# Shaping an antibody against a molybdopterin synthase sulfur carrier

The target is a bacterial molybdopterin synthase sulfur carrier subunit: MKIFLKYFSIYRDRFQKEEATRDYPSASSIKEIFLSHFQEGEDVEKFLKYTRFAVNAEFVPIETILNEGDELVFIPPVSGG

The starting binder is an antibody Fv with a heavy and a light chain: VH: QVQLVQSGAEVKKPGSSVKVSCKASGGSVEYLAISWVRQAPGQGLEWMGWIASVLDKTNYAQKFQGRVIITADESSNTAYMELNSLKSEDTAVYYCAKGKGFIFSDDDIYKFSAFDIWGQGTMVTVSS VL: DIVLTQTPLSLPVSLGDQASISCRSSQSVVSGNGDTLFHWYLQKPGQSPKLLIYKVSNRASGVPDRFSGSGSGTDFTLKISRVEAEDLGVYFCSQADNSNRLTFGAGTKLELK

Backbone model:
């Protein structure tokens, strides 16, 4: 399943790119895709608490299952601008 | 399909307040951008403000700053617009409307500007 | 701040006519990301407004192809190639600025002669 990713602010800086195209298992959730960006044992609780998610320009819950060709955006905290 | 259903018409005295409700169905108010627009009899459209609960953000038109309060209640799936210190000039139909998508960039993460779903409108009459 | 000036304010037509409505902004409406946040709505008598055209030229869902939008910078136009009875009502242009503050034009009433 091909997913288009967009990275802004802290995520662009962390991943050193503005966008990516990645392949994921069919029926992957946003949560699974998001967590795959972090190393094993990394403390991700703050990122999970504050990050919001949009698919195809609409905000959605982290549990949302993605489809082929979806655009996923990680939305960092506003005040962290 | 998202639908927006508003509360019924109200008649108010000058100096009082009104609180109009906008109940969403087919989507969660938490994830929608809800805007309020009014129309005085025989007049054009006037934007009042918006709320995007998922972002914990509100934005008010300068004209209404200090008199309008826009909120959302996720448990009832309802947005509200409260207008205080009513004057006869506030007599209008009040609409809620859903924003069409969001625009994301480093400079302006939370843009939307077109309204694709509108409530049926709520007439508020302010008279002595 | 941005003022939208619609012309004409009243447009009498016969059914089957071509119609053209102009909207001019006091400033450029191109946002910092290059999008032009300029839209058209139709309000039929006794109804809520309905989105016709968004981002200058994109027809909203269910809008017939006889409606077209165009323009750039400060000058925008809505055209109807063949007016039908269901097209009668008041047309509003709108824009959003870089602070997500919105304004509307005063409206153009499309009505029968």
């Amino acid at each position: 399943m091909k997913i288009f990713l967009k990275y802004f602010s802290i995520y662009r800086d962390r991943f050193q790119k503005e966008e990516a195209t990645r392949d994921y298992p069919s029926a992957s959730s946003i949560k699974e895709i998001f967590l795959s960006h972090f190393q094993e044992g990394e403390d991700v609780e703050k990122f999970l608490k504050y990050t919001r998610f949009a698919v195809n320009a609409e905000f959605v819950p982290i549990e949302t299952i993605l489809n082929e060709g979806d655009e996923l955006v990680f939305i960092p905290p506003v005040s962290g601008g | 399909q998202v639908q927006l259903v508003q509360s019924g018409a109200e008649v108010k005295k000058p100096g009082s307040s009104v609180k109009v409700s906008c109940k969403a169905s087919g989507g969660s108010v938490e994830y929608l951008a809800i805007s309020w627009v009014r129309q005085a009899p025989g007049q054009g459209l006037e934007w009042m403000g918006w709320i995007a609960s998922v972002l914990d953000k509100t934005n008010y038109a300068q004209k209404f700053q200090g008199r309008v309060i826009i909120t959302a209640d996720e448990s009832s799936n309802t947005a509200y617009m409260e207008l205080n210190s009513l004057k006869s000039e506030d007599t209008a139909v009040y609409y809620c409307a859903k924003g069409k998508g969001f625009i994301f960039s480093d400079d302006d993460i939370y843009k939307f500007s077109a309204f694709d779903i509108w409530g049926q409108g709520t007439m508020v009459t302010v008279s002595s | 701040d941005i003022v939208l000036t619609q012309t004409p304010l009243s447009l009498p037509v016969s059914l089957g006519d071509q119609a053209s409505i102009s909207c001019r902004s006091s400033q450029s409406v191109v946002s910092g990301n290059g999008d032009t946040l300029f839209h058209w709505y139709l309000q039929k008598p006794g109804q809520s407004p309905k989105l016709l055209i968004y981002k200058v030229s994109n027809r909203a869902s269910g809008v017939p192809d006889r409606f077209s939008g165009s323009g750039s910078g400060t000058d925008f136009t809505l055209k109807i190639s063949r007016v039908e009875a269901e097209d009668l009502g008041v047309y509003f242009c709108s824009q959003a600025d870089n602070s997500n503050r919105l304004t509307f034009g005063a409206g153009t009433k499309l009505e029968l002669k």

The site includes the target's loop from Ala57 to Pro61, strand residues such as Arg52, Ala54, Val73 and Ile75, an edge formed by Phe8, Ser9 and Arg12, and the tail from Val78 onward. Numbering runs sequentially along each chain, and antibody residues are marked heavy or light. Every structure and binding effect described here is computed, not measured. Each round starts from the current lead, the best design so far.

## The loop around target Phe59

Heavy Tyr31, in CDR-H1, lies against target Phe59, Val60 and Pro61. What comes of changing tyrosine 31 to leucine? Computed binding goes down sharply, and the variant cannot be placed reliably on the target. A broad ring probably covers this patch in a way that a shorter, branched side chain cannot.

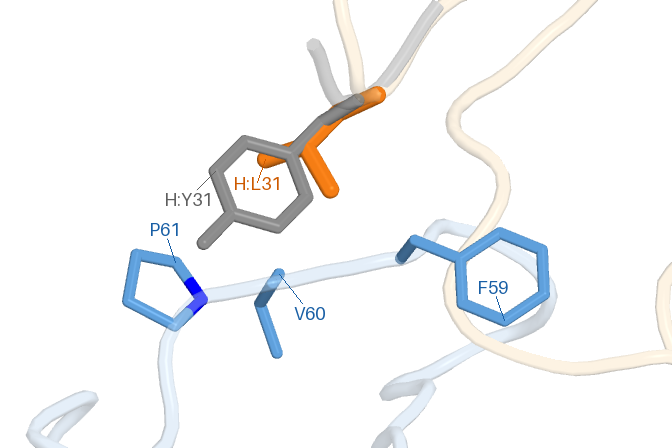
Heavy tyrosine 31 to leucine, overlaid on the earlier pose near target Phe59, Val60 and Pro61, with the old side chain gray, the new one orange and target residues blue. Each close-up shows one of several predicted models, with close polar atoms joined by dashes; some don't hold up in repeat predictions, and the text doesn't count them.

Heavy Phe102, in CDR-H3, touches target Phe59 and makes a backbone-to-backbone hydrogen bond with Ala57. How does phenylalanine 102 to proline fare? It is a much poorer predicted binder, with no dependable pose. Proline lacks an amide hydrogen and restricts the backbone, so it may disrupt that pairing.

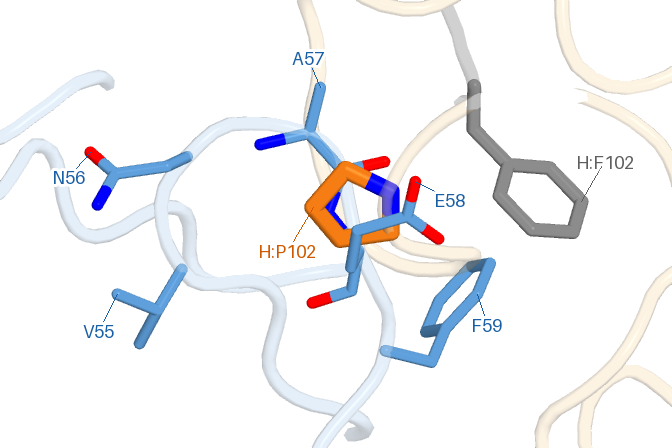
Heavy phenylalanine 102 to proline, overlaid on the earlier pose beside target Ala57, Glu58 and Phe59.

## From the Arg12 edge across the strands

Heavy Asp106, also in CDR-H3, hydrogen-bonds to the backbone of target Ser9 and forms a salt bridge with Arg12. What follows from aspartate 106 to tyrosine? Computed binding falls steeply, and the pose becomes uncertain. A bulky, neutral ring is probably a poor match for this polar spot.

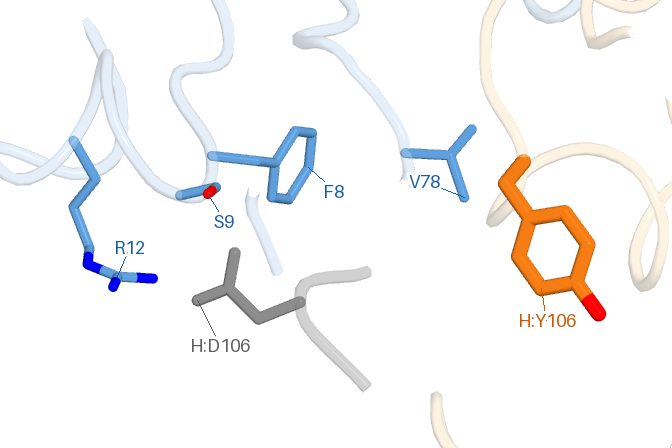
Heavy aspartate 106 to tyrosine, overlaid on the earlier pose near target Phe8, Ser9 and Arg12.

Heavy Val54, in CDR-H2, rests on target Arg52 and Phe59 and has a backbone hydrogen bond to Arg52. What if valine 54 to leucine is paired with heavy aspartate 106 to serine, at the Arg12 edge? The result is a far poorer predicted binder with no trustworthy placement. Leucine may crowd its neighbours and serine gives up the charge, but their effects cannot be separated.

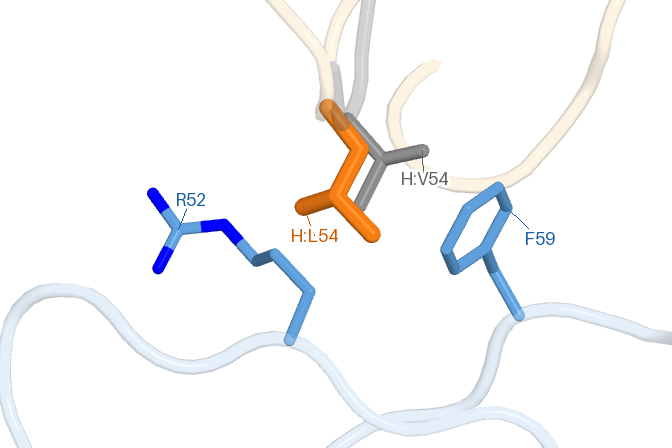
Heavy valine 54 to leucine, with target Arg52 and Phe59.

In CDR-H3, heavy Ile103 has no lasting target contact, while heavy Tyr110 leans on target Ile75 and Val78. What do isoleucine 103 to valine and tyrosine 110 to histidine do together? Computed binding goes down a long way, and no clear pose emerges. Histidine may be too small and polar for that greasy surface, though valine could also unsettle the loop.

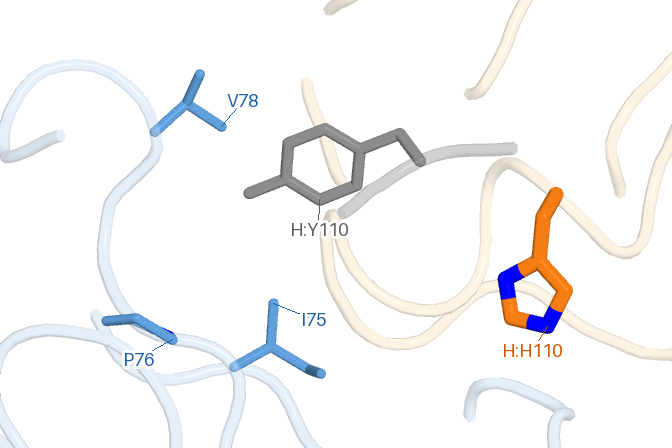
Heavy tyrosine 110 to histidine, overlaid on the earlier pose by target Ile75, Pro76 and Val78.

Heavy Ser105 just grazes target Phe8, next to heavy Asp106 and its bonds to Ser9 and Arg12. How does the design respond to serine 105 to phenylalanine with aspartate 106 to tryptophan? It becomes a much poorer predicted binder, without a reliable pose. Two large adjacent rings may not fit, and the aspartate's polar bonding is given up as well.

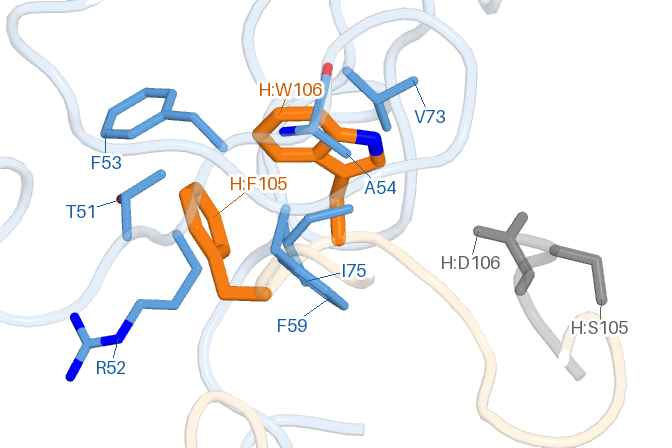
Heavy serine 105 to phenylalanine and aspartate 106 to tryptophan, overlaid on the earlier pose near target Arg52, Ala54, Phe59, Val73 and Ile75.

## Target Phe59 and the CDR-H3 loop

Heavy Tyr31 and heavy Phe102 both touch target Phe59. What happens with tyrosine 31 to glutamine plus phenylalanine 102 to tyrosine? Computed binding drops heavily, leaving the placement unresolved. Losing the ring at heavy 31 could be enough, as the first round suggests, so this says little about tyrosine at heavy 102.

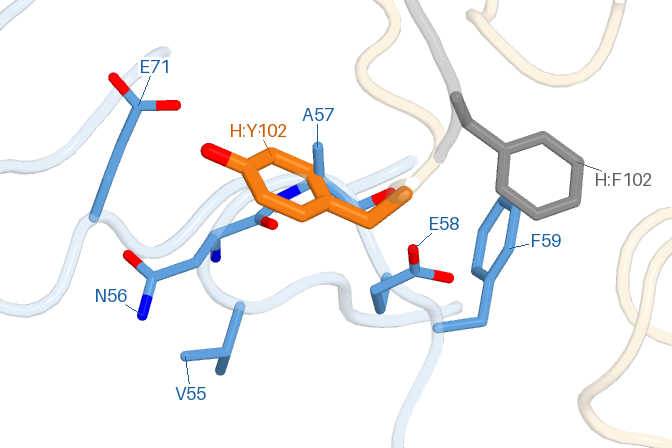
Heavy phenylalanine 102 to tyrosine, overlaid on the earlier pose along target Val55 to Phe59, with Glu71.

Back at heavy Asp106, the partner of target Ser9 and Arg12, what does aspartate 106 to proline bring? This is a far poorer predicted binder, and its pose is in doubt. Every replacement tried here removes a compact, acidic hydrogen-bond acceptor, which may be the shared problem, and proline also stiffens the loop.

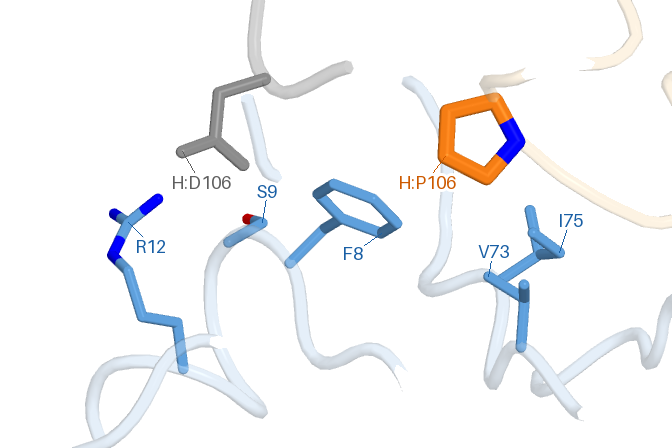
Heavy aspartate 106 to proline, overlaid on the earlier pose near target Phe8, Ser9 and Arg12.

Heavy Lys111 sits in CDR-H3 without a steady hold on the target. What is the effect of lysine 111 to phenylalanine? Computed binding goes up, and this variant becomes the current lead. The new ring has no steady target contact either, and heavy Phe104 loses touch with target Val73. The contacts do not explain the gain, though the ring might support the loop internally.

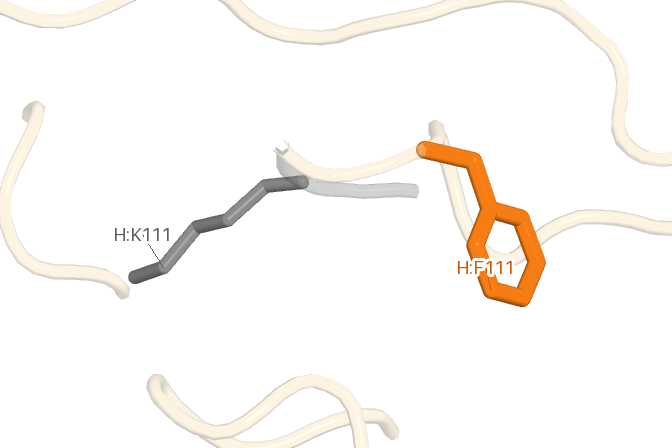
Heavy lysine 111 to phenylalanine, with no target residue close enough to draw.

Heavy Ala33, in CDR-H1, makes no regular target contact, while heavy Phe102 meets target Ala57 and Phe59. Where do alanine 33 to threonine and phenylalanine 102 to leucine take the design? The pair yields a better predicted binder, and both are carried forward.

The pose shifts. Heavy Thr33 brushes target Phe59, and heavy Leu102 keeps the backbone bond to Ala57 while nestling against Ala57, Glu58 and Phe59. Heavy Leu55 reaches target Arg52, heavy Gly101 makes a backbone bond to Glu58, and heavy Phe104 regains Val73. Heavy Asp106 loses its salt bridge to Arg12, so that particular pairing seems dispensable. A closer fit along the target loop may explain the gain, but neither replacement can be credited alone.

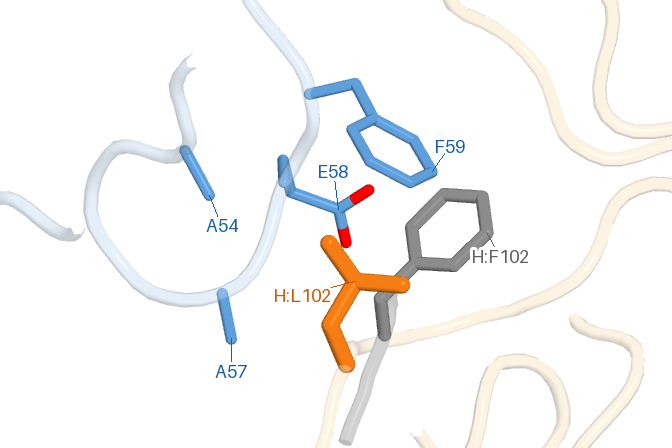
Heavy phenylalanine 102 to leucine, with target Ala54, Ala57, Glu58 and Phe59.

## The target's tail and neighbouring surfaces

Heavy Lys57, in CDR-H2, only skims target Val78, and light Asn33, in CDR-L1, has no steady contact. What results from heavy lysine 57 to alanine with light asparagine 33 to glycine? Computed binding is essentially unchanged, and the current lead stays. Neither new residue engages the target, and heavy Leu55 slips off target Arg52. The original side chains probably contribute little in this pose.

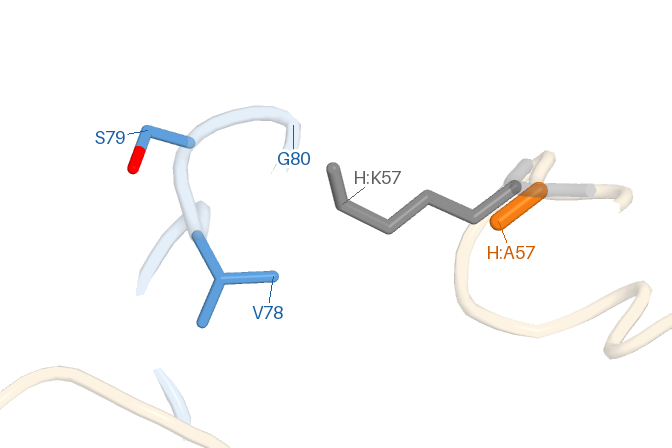
Heavy lysine 57 to alanine, beside target Val78, Ser79 and Gly80.

Heavy Trp50, in CDR-H2, has no consistent target contact, whereas heavy Phe111 now rests on target Phe59. How do tryptophan 50 to glutamine and phenylalanine 111 to threonine play out? They make a poorer predicted binder, and neither is kept. Both new residues lack steady target contacts, and heavy Leu55 leaves target Arg52. The lost ring contact with Phe59 may matter, as may any internal support from the tryptophan.

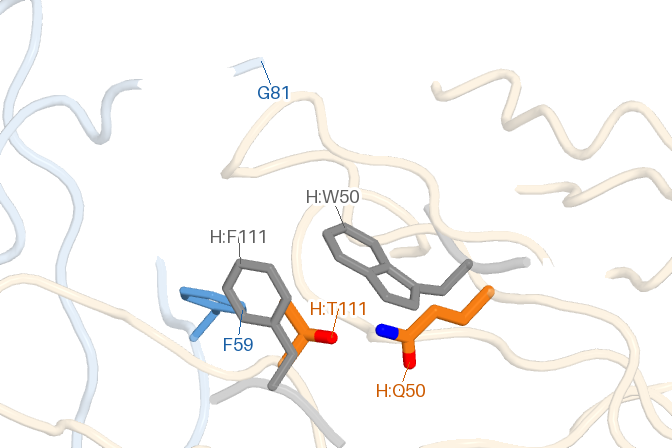
Heavy tryptophan 50 to glutamine and phenylalanine 111 to threonine, with target Phe59 and Gly81.

Heavy Ser113, late in CDR-H3, makes no sustained contact with the target. What about serine 113 to leucine? Computed binding goes up substantially, giving a new current lead. The leucine makes no sustained contact either, but heavy Phe104 gains a backbone hydrogen bond to target Lys6. The effect is probably indirect, perhaps through firmer packing that positions the loop.

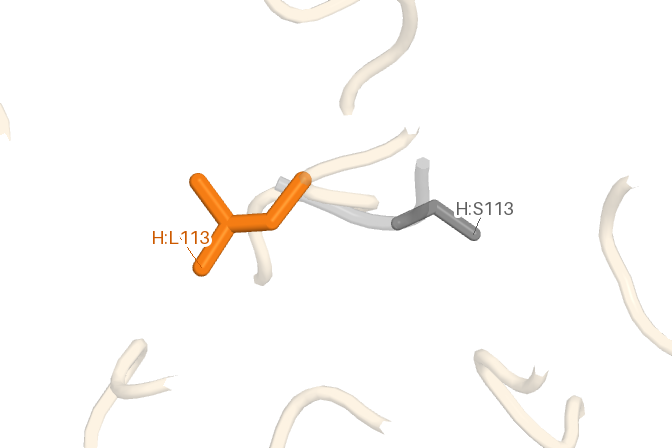
Heavy serine 113 to leucine, with no target residue near enough to show.

Heavy Asn59, in CDR-H2, hydrogen-bonds to the backbone of target Gly81. What does asparagine 59 to threonine do? Computed binding goes down, so asparagine stays. Threonine makes no steady contact, probably because its shorter side chain cannot reach the tail.

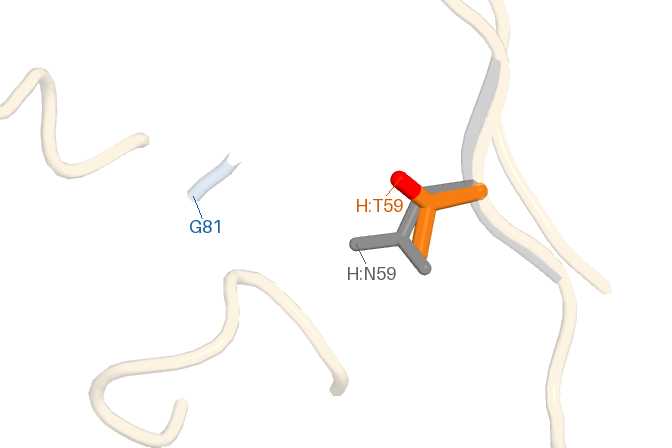
Heavy asparagine 59 to threonine, near target Gly81.

Heavy Phe104 sits against target Phe8, Ala54, Val73 and Ile75, with its backbone bonded to Lys6. How does phenylalanine 104 to methionine compare? It is a poorer predicted binder and is set aside. Methionine retains only target Phe8 and Ile75. Heavy Asp106 loses its backbone bonds to target Ser9 and Arg12, and heavy Ile109 leaves Phe8, although heavy Asp107 gains a bond to the Ser9 backbone. A rigid ring likely fills this hollow and steadies the loop better than a flexible chain.

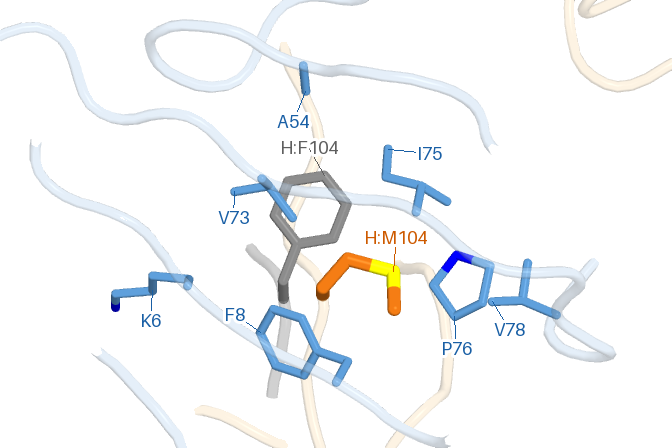
Heavy phenylalanine 104 to methionine, among target Lys6, Phe8, Ala54, Val73 and Ile75.

## The interface as a whole

The best design carries heavy Thr33, Leu102, Phe111 and Leu113. It is a far better predicted binder than the start, with a confidently modelled interface.

Its sequence is: VH: QVQLVQSGAEVKKPGSSVKVSCKASGGSVEYLTISWVRQAPGQGLEWMGWIASVLDKTNYAQKFQGRVIITADESSNTAYMELNSLKSEDTAVYYCAKGKGLIFSDDDIYFFLAFDIWGQGTMVTVSS VL: DIVLTQTPLSLPVSLGDQASISCRSSQSVVSGNGDTLFHWYLQKPGQSPKLLIYKVSNRASGVPDRFSGSGSGTDFTLKISRVEAEDLGVYFCSQADNSNRLTFGAGTKLELK

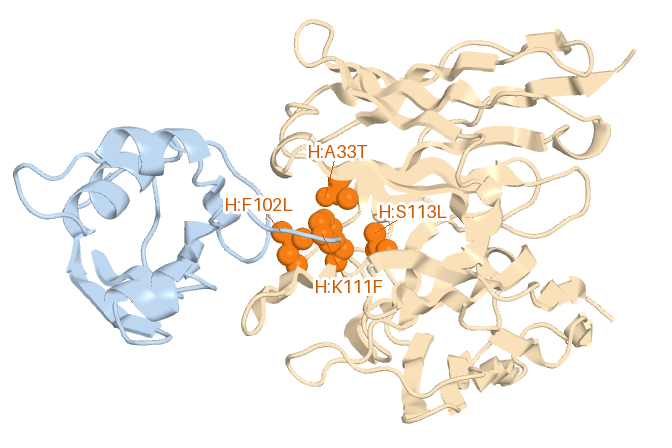
The whole final complex, with the target pale blue, the binder pale orange and side chains that differ from the start as orange spheres.

The predictions favor nonpolar cover around target Phe59: tyrosine at heavy 31, supported by heavy Val54, Leu55, Leu102 and Phe111. They favor phenylalanine at heavy 104 for the hollow lined by target Phe8, Ala54, Val73 and Ile75, and leucine at heavy 113 behind the contact surface.

Around this core, the modelled interface uses backbone hydrogen bonds from heavy 54, 101, 102 and 104 to target Arg52, Glu58, Ala57 and Lys6, respectively. The edge at target Ser9 and Arg12 suits aspartates, with heavy Asp106 bonding through its backbone and heavy Asp107 supplying the salt bridge in the best design. At the tail, heavy Asn59 has the reach for target Gly81.

The predictions argue against proline at heavy 102 or 106, bulky rings at heavy 106, and giving up the rings at heavy 31 or 104.